Fitting a minibinder to a KaiB domain protein

The binding site on this KaiB domain protein from Chloroflexus poses a problem of mixed chemistry. Aromatic rings and prolines offer nonpolar surface, but they lie among arginines, serines and other polar residues, mostly on helices. A binder must cover the nonpolar part while leaving the polar groups either a partner or access to water.

The target sequence is: MQQGVVLMDSTNQSVVPLLRLYVAGATSRSTRAITTVRRFCERHLAGHYRLEIIDVYQQPDRAREDHIIATPTLLIVEPGPPTAFIGELRSSDWPRVAAALNLFPNDE

The starting minibinder, 93 residues long, is: SKEKEELIKIIEEIIKAAKKEDFEKVKELAKELIEKVENDEEMEEIKELGEEVIEALEGMENKSPANLFKNEKELKFAILFVAQLALDEVKAQ

This is the structural model for those sequences.
Amino acid sequence: MQQGVVLMDSTNQSVVPLLRLYVAGATSRSTRAITTVRRFCERHLAGHYRLEIIDVYQQPDRAREDHIIATPTLLIVEPGPPTAFIGELRSSDWPRVAAALNLFPNDE
Amino acid sequence: SKEKEELIKIIEEIIKAAKKEDFEKVKELAKELIEKVENDEEMEEIKELGEEVIEALEGMENKSPANLFKNEKELKFAILFVAQLALDEVKAQ
Repeated sequence: MQQGVVLMDSTNQSVVPLLRLYVAGATSRSTRAITTVRRFCERHLAGHYRLEIIDVYQQPDRAREDHIIATPTLLIVEPGPPTAFIGELRSSDWPRVAAALNLFPNDE
Repeated sequence: SKEKEELIKIIEEIIKAAKKEDFEKVKELAKELIEKVENDEEMEEIKELGEEVIEALEGMENKSPANLFKNEKELKFAILFVAQLALDEVKAQ
């Protein structure tokens, strides 16, 4: 059973996941990245997350501050440490995104 | 539509098989999905998602340096998410 991250209920954790998705313009590639990341967050984080969509043409200073070298880039800021997924997100990336968000339970 | 309902059923079967870790069945169903949408311009994303499932399974089977999954737990997670993306896309059509 997959569960979203519920930071305020049974674990006494208060950290809200923070994700930043950097895209370049209003292209089909950007739209696909945005849609897919939103679906991931809604399915696995159950509405308890912050997702910032940043267009590098409109906010280049933010891209520089986060050291963005390519788009799309999904940056997991919280929980730390920051983890970046550079390029189009492929099927193999999603388990690693989930791991960066502490969504995999310990296997012992 | 009738074709839409058929696609939904196939994708739901993929999800069911993936939950049981029946990866051979997942592969067969993903191929069936791709064939059903092969010439449907509106379902190009569904075709691409099916191809991604096939690529994931074949990468794991071949044990190649290009295999991007550490274990079957990661493979299962990826397949379930990709299949859910496909299901959402068909339903949004």

Nothing here has been assayed; all structures and effects on binding are a model's predictions.

At the start, the binder's helix 4 supplies most of the interface, laying Phe77 and Phe81 against a target patch that includes Phe40 and Trp94. Helix 3 and the loop after it meet the target around Arg90, Ser91 and Ser92. Each round compares one mutation with the parent, the best design so far.

Round 1 makes L85I, and binding is expected to decrease relative to the parent. Leu85, on helix 4, rests against the target's Thr36 and Arg39, whereas the variant cannot be placed reliably. Isoleucine has the same volume but branches closer to the backbone, which may suit both the helix and this surface less well.

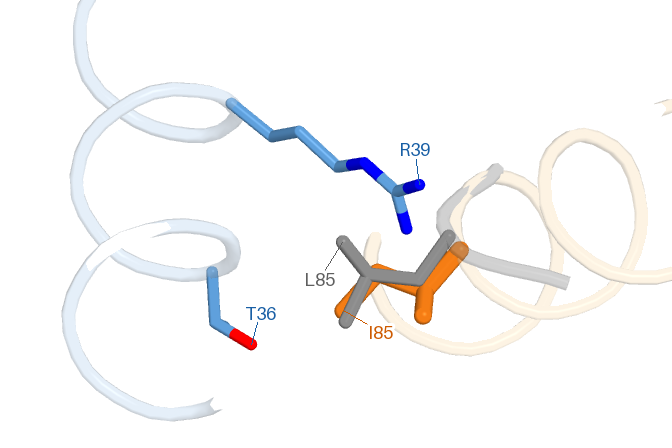
L85I beside target Thr36 and Arg39, with the old side chain gray, the new one orange and target residues blue. In every panel, a dashed line is a polar contact in that particular model; the text counts only contacts that most of the models share.

In round 2, the model says that E74I greatly weakens the interface. Glu74, on helix 4, lies against the target's Pro95, and with isoleucine the binding arrangement becomes uncertain. Glutamate offers a short nonpolar stem ending in a charge, a combination this position may need.

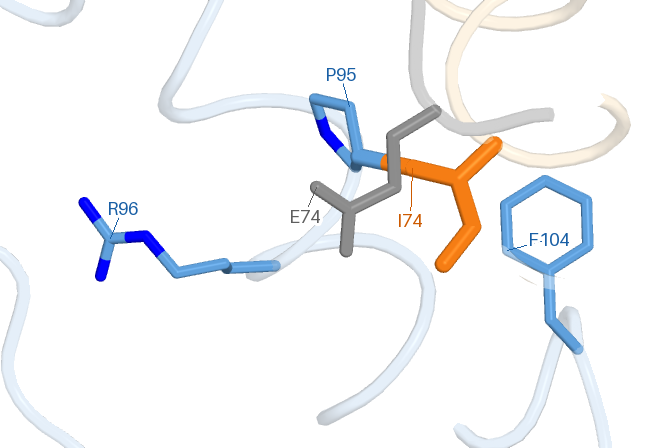
E74I with target Pro95, Arg96 and Phe104.

With D88Y, in round 3, the binder is predicted to hold the target much less firmly. Asp88, on helix 4, touches the target's Arg39. The variant yields no dependable complex, but replacing a small acid beside an arginine with a bulky neutral ring plausibly costs both attraction and fit.

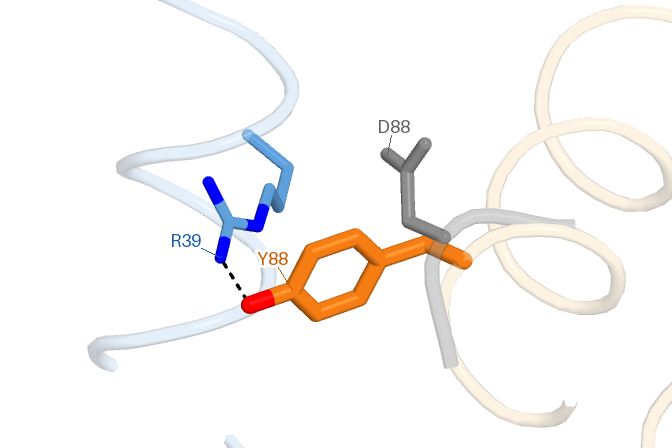
D88Y with target Arg39.

Round 4 brings F77M, whose computed effect is a far weaker interaction. Phe77 nestles among the target's Phe40, His44, Trp94, Pro95, Ala98 and Phe104. With methionine the model is unsure where the binder sits, perhaps because a thin, flexible chain cannot fill this pocket as a flat ring does.

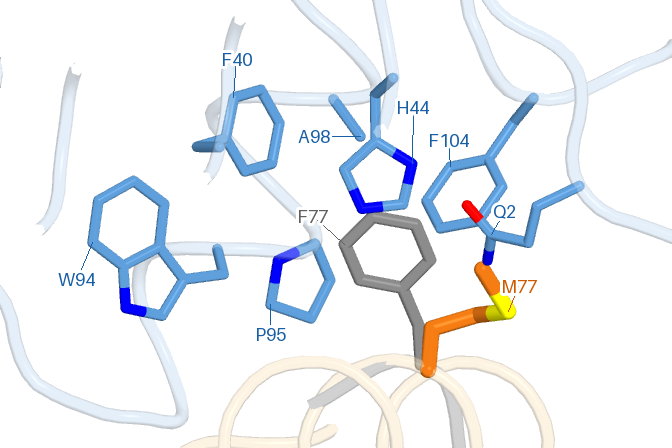
F77M, laid onto the parent's pose, with target residues including Phe40, His44, Trp94 and Phe104.

Once L85P is made in round 5, binding is expected to fall sharply. No trustworthy arrangement replaces leucine's contact with the target's Thr36 and Arg39. Proline lacks both leucine's reach and the backbone NH needed for helical hydrogen bonding, so it probably distorts helix 4.

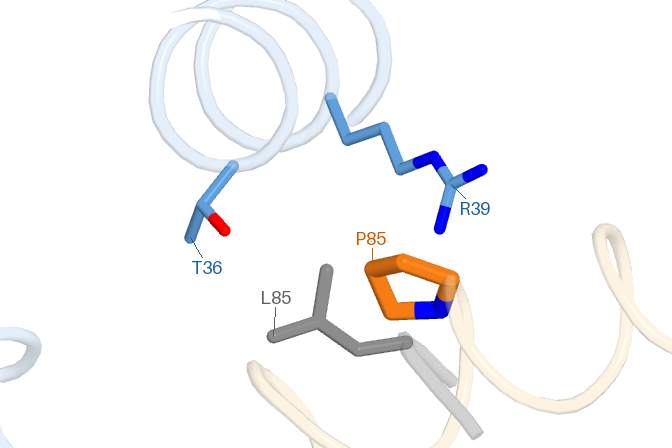
L85P, laid onto the parent's pose, with target Thr36 and Arg39.

For round 6, the model indicates that E52T weakens the interface severely. Glu52, on helix 3, lies against the target's Ser91 and hydrogen bonds to its backbone. Threonine is probably too short to make that bond, although the variant's placement is too uncertain to confirm this.

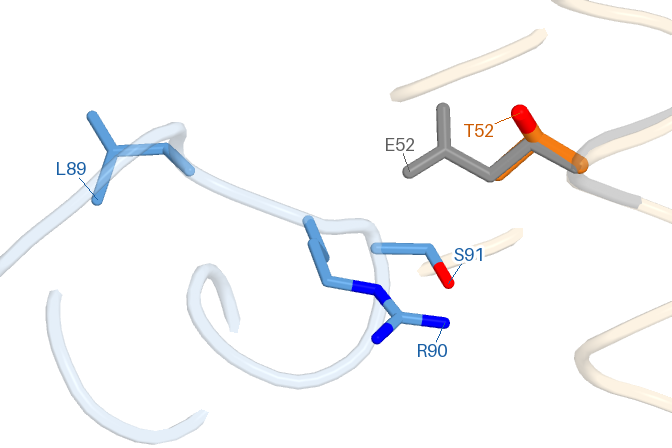
E52T, laid onto the parent's pose, with target Leu89, Arg90 and Ser91.

With E48A, in round 7, the binder is predicted to hold the target more firmly. Glu48, on helix 3, only grazes the target's Arg32, and alanine makes no lasting contact. The contacts do not explain the gain, though alanine's preference for helices may steady the fold. This variant becomes the parent.

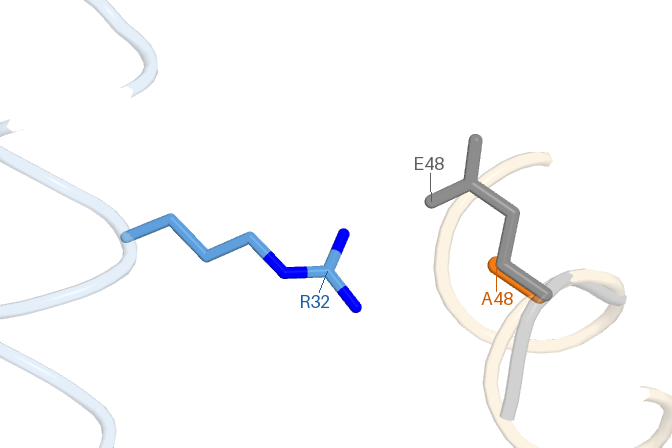
E48A with target Arg32.

The point about A78Y, in round 8, is that it greatly weakens the modelled interaction. Ala78, on helix 4, sits against the target's Ser91 and Pro95. The tyrosine variant finds no convincing fit, suggesting that a gap suited to a methyl group cannot take a ring.

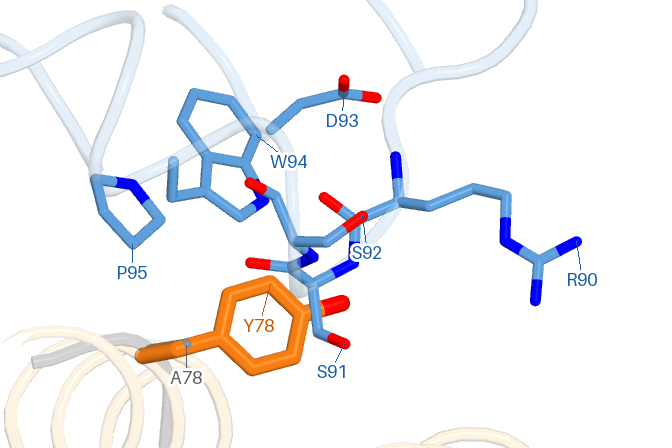
A78Y, laid onto the parent's pose, with the target stretch from Arg90 to Pro95.

Round 9 makes F81A, and binding is expected to drop far below the parent's. Phe81 contacts the target's Thr36, Arg39, Phe40 and Trp94, while the variant has no well-defined placement. Removing the ring probably leaves a hollow in the nonpolar center of the interface.

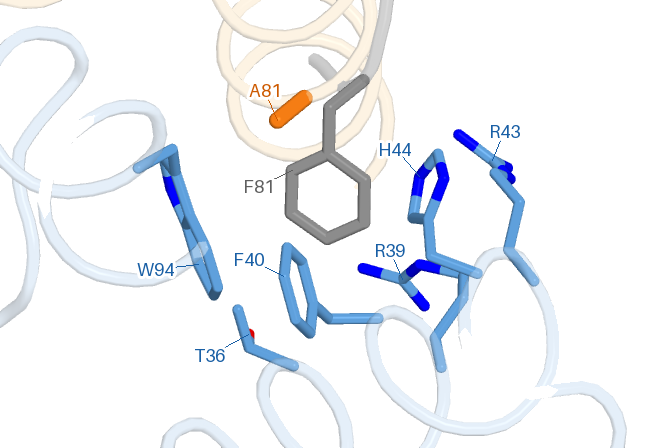
F81A with target residues including Thr36, Arg39, Phe40 and Trp94.

In round 10, the model says that V53L strengthens the interface. Neither valine nor leucine at this helix 3 position keeps in contact with the target, so the benefit is presumably indirect. Leucine favors helices more than valine does and may also improve the binder's internal packing. V53L joins E48A in the parent.

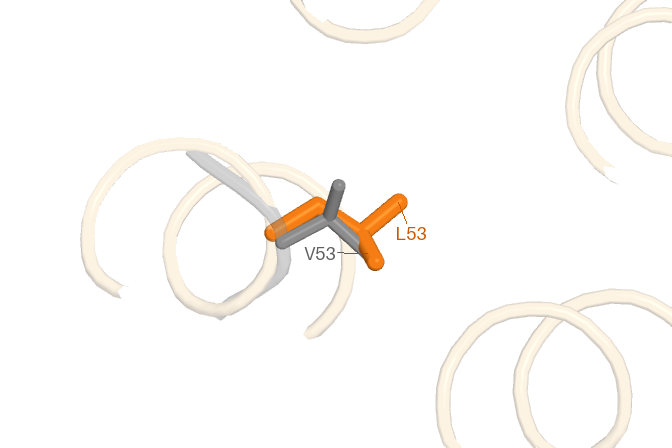
V53L, with no target residue near enough to draw.

With V82T, in round 11, the binder is predicted to hold the target about as firmly as before. Val82, on helix 4, leans on the target's Ser91, which threonine merely brushes. Their similar shapes may explain the tolerance. The parent keeps valine.

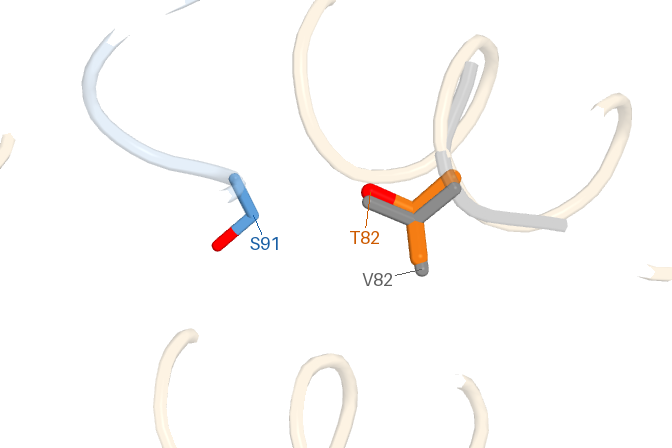
V82T with target Ser91.

Round 12 brings M60W, whose computed effect is a stronger interaction. Neither side chain at this helix 3 position engages the target consistently, and the binder's Ala78 loses its contact with the target's Pro95. The contacts thus leave the gain unexplained, though the large ring might brace the binder itself. M60W is carried forward with E48A and V53L.

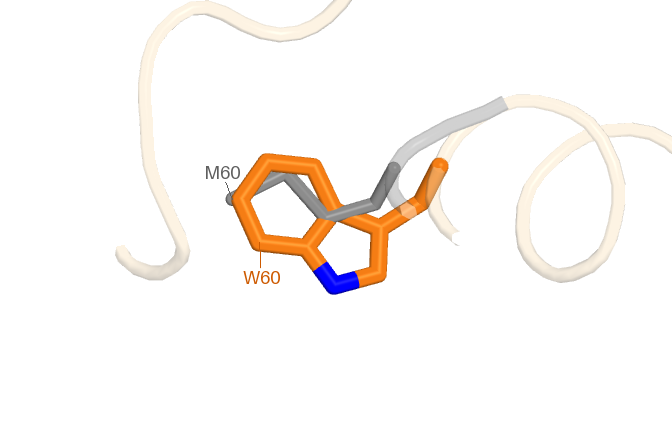
M60W, with no target residue near enough to draw.

Once F69H is made in round 13, binding is expected to decrease steeply. Phe69, in the loop before helix 4, covers the target's Ser91 and Ser92, but the more polar histidine keeps no stable contact. The backbone hydrogen bond from binder Leu68 to target Arg96 also disappears, suggesting that the phenyl ring positions the loop. Elsewhere, binder Glu52 and Glu55 gain a contact and a salt bridge, respectively, with target Arg90, and binder Ala78 regains target Pro95, apparently without making up the loss.

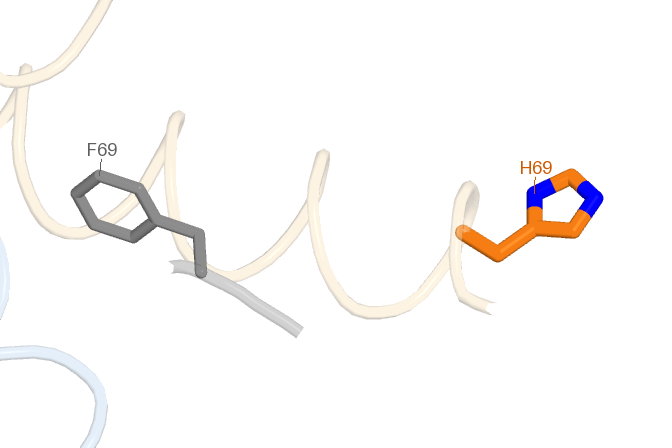
F69H, with the parent laid onto the variant's pose and no target residue near enough to draw.

For round 14, the model indicates that F81Y weakens the interface severely. In this parent Phe81 meets the target's Thr36, Phe40 and Trp94, and the tyrosine variant cannot be positioned with confidence. Its hydroxyl may be crowded or buried without a partner. Together with F81A, this suggests a pocket closely matched to phenylalanine.

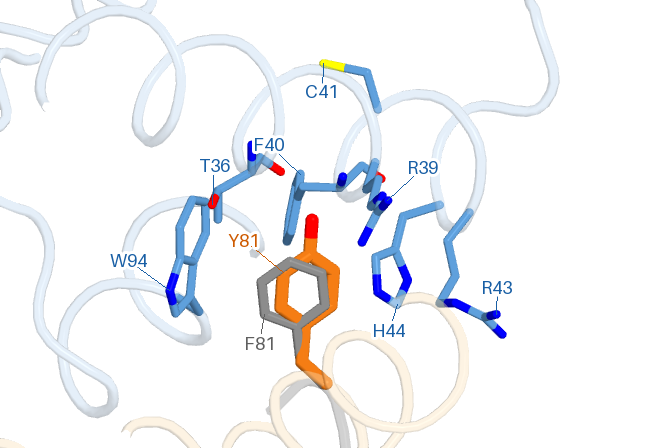
F81Y, laid onto the parent's pose, with target residues including Thr36, Phe40 and Trp94.

With E89F, in round 15, the binder is predicted to hold the target far less firmly. Glu89, on helix 4, only skims the target's Arg39, and the variant's binding geometry is unresolved. So slight a contact hardly explains the loss. As with D88Y, removing negative charge near an arginine-rich surface may contribute.

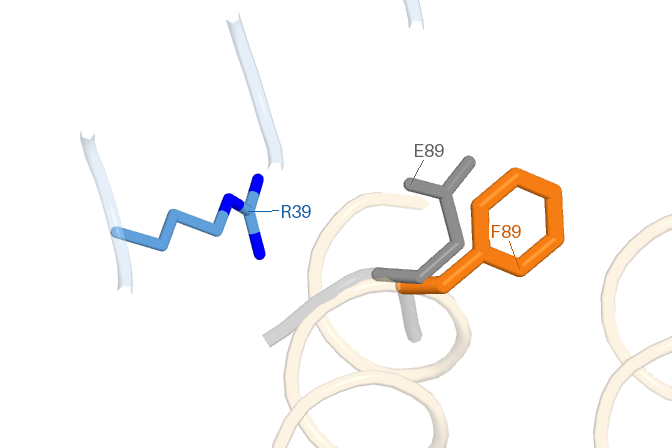
E89F with target Arg39.

The point about L85F, in round 16, is that it greatly weakens the modelled interaction. Leu85 now rests only on the target's Arg39, while phenylalanine also reaches the target's Thr35 and Thr36. Wider contact need not mean a better fit. Since isoleucine and proline also fare worse, leucine's particular shape seems to matter.

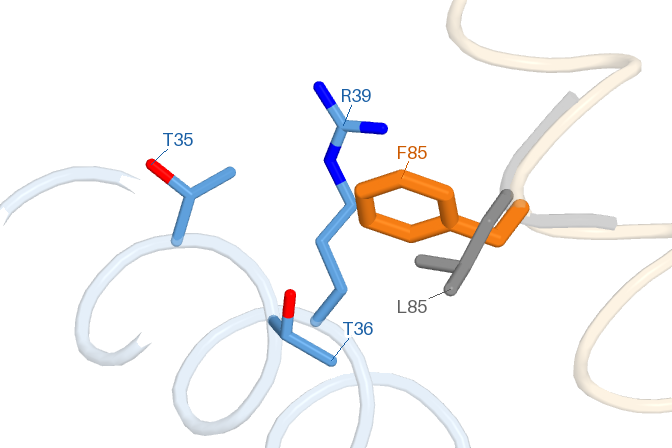
L85F with target Thr35, Thr36 and Arg39.

Round 17 makes E74F, and binding is expected to fall sharply. In this parent Glu74 touches the target's Pro95 and Phe104 and forms a salt bridge with its Arg96. Phenylalanine, like isoleucine earlier, gives no reliable complex, supporting the inference that nonpolar surface cannot replace the charge here.

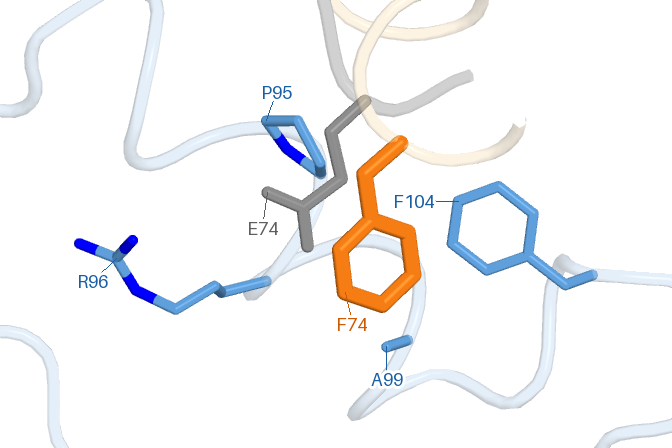
E74F with target Pro95, Arg96, Ala99 and Phe104.

In round 18, the model says that F69L weakens the interface. Leucine contacts the target's Ser92 and Pro95, whereas phenylalanine covers its Ser91 and Ser92. Binder Glu55 gains a salt bridge to target Arg90, and binder Ala78 regains target Pro95, but binder Lys70 comes near the like charge of target Arg96. As with histidine, binder Leu68 loses its backbone hydrogen bond to that arginine, again suggesting that Phe69 sets the loop in place. The parent stands.

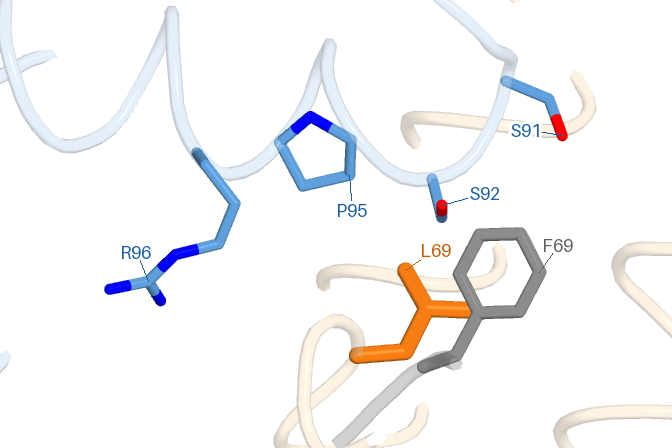
F69L with target Ser91, Ser92, Pro95 and Arg96.

The best design of the series carries E48A, V53L and M60W. It is predicted to bind far better than the start, and its interface is modelled with confidence.

Its sequence is: SKEKEELIKIIEEIIKAAKKEDFEKVKELAKELIEKVENDEEMEEIKALGEELIEALEGWENKSPANLFKNEKELKFAILFVAQLALDEVKAQ

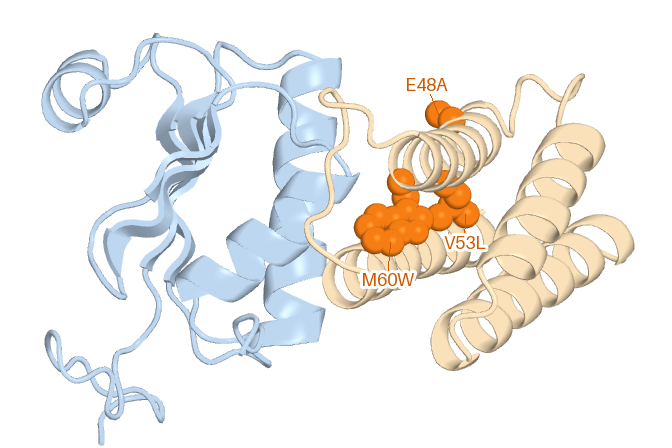
The final complex, with the target pale blue, the binder pale orange and side chains that differ from the start as orange spheres.

For this target, the predictions favor a binder whose helix 4 presents phenylalanines at 77 and 81 to the patch around the target's Phe40 and Trp94, with a small alanine at 78 and leucine at 85. Binder position 82 accepts valine or threonine. Around this center they favor polar partners: binder Glu52 for the backbone of target Ser91, Glu74 for target Arg96, and acids at 88 and 89 near target Arg39. In the binder's loop, Phe69 is preferred against the target's Ser91 and Ser92. The final model also pairs binder Glu45 with target Arg32, binder Asn67 with those serines and binder Gln84 with target Arg43, though no round tests these positions.

The predicted gains come from Ala48, Leu53 and Trp60 on the binder's helix 3, which make no persistent contact with the target and may work by supporting the fold. The predictions disfavor replacing the interface phenylalanines, adding bulk at 78 or 85, shortening Glu52, putting proline in helix 4, and exchanging that helix's target-facing acids for nonpolar or aromatic side chains.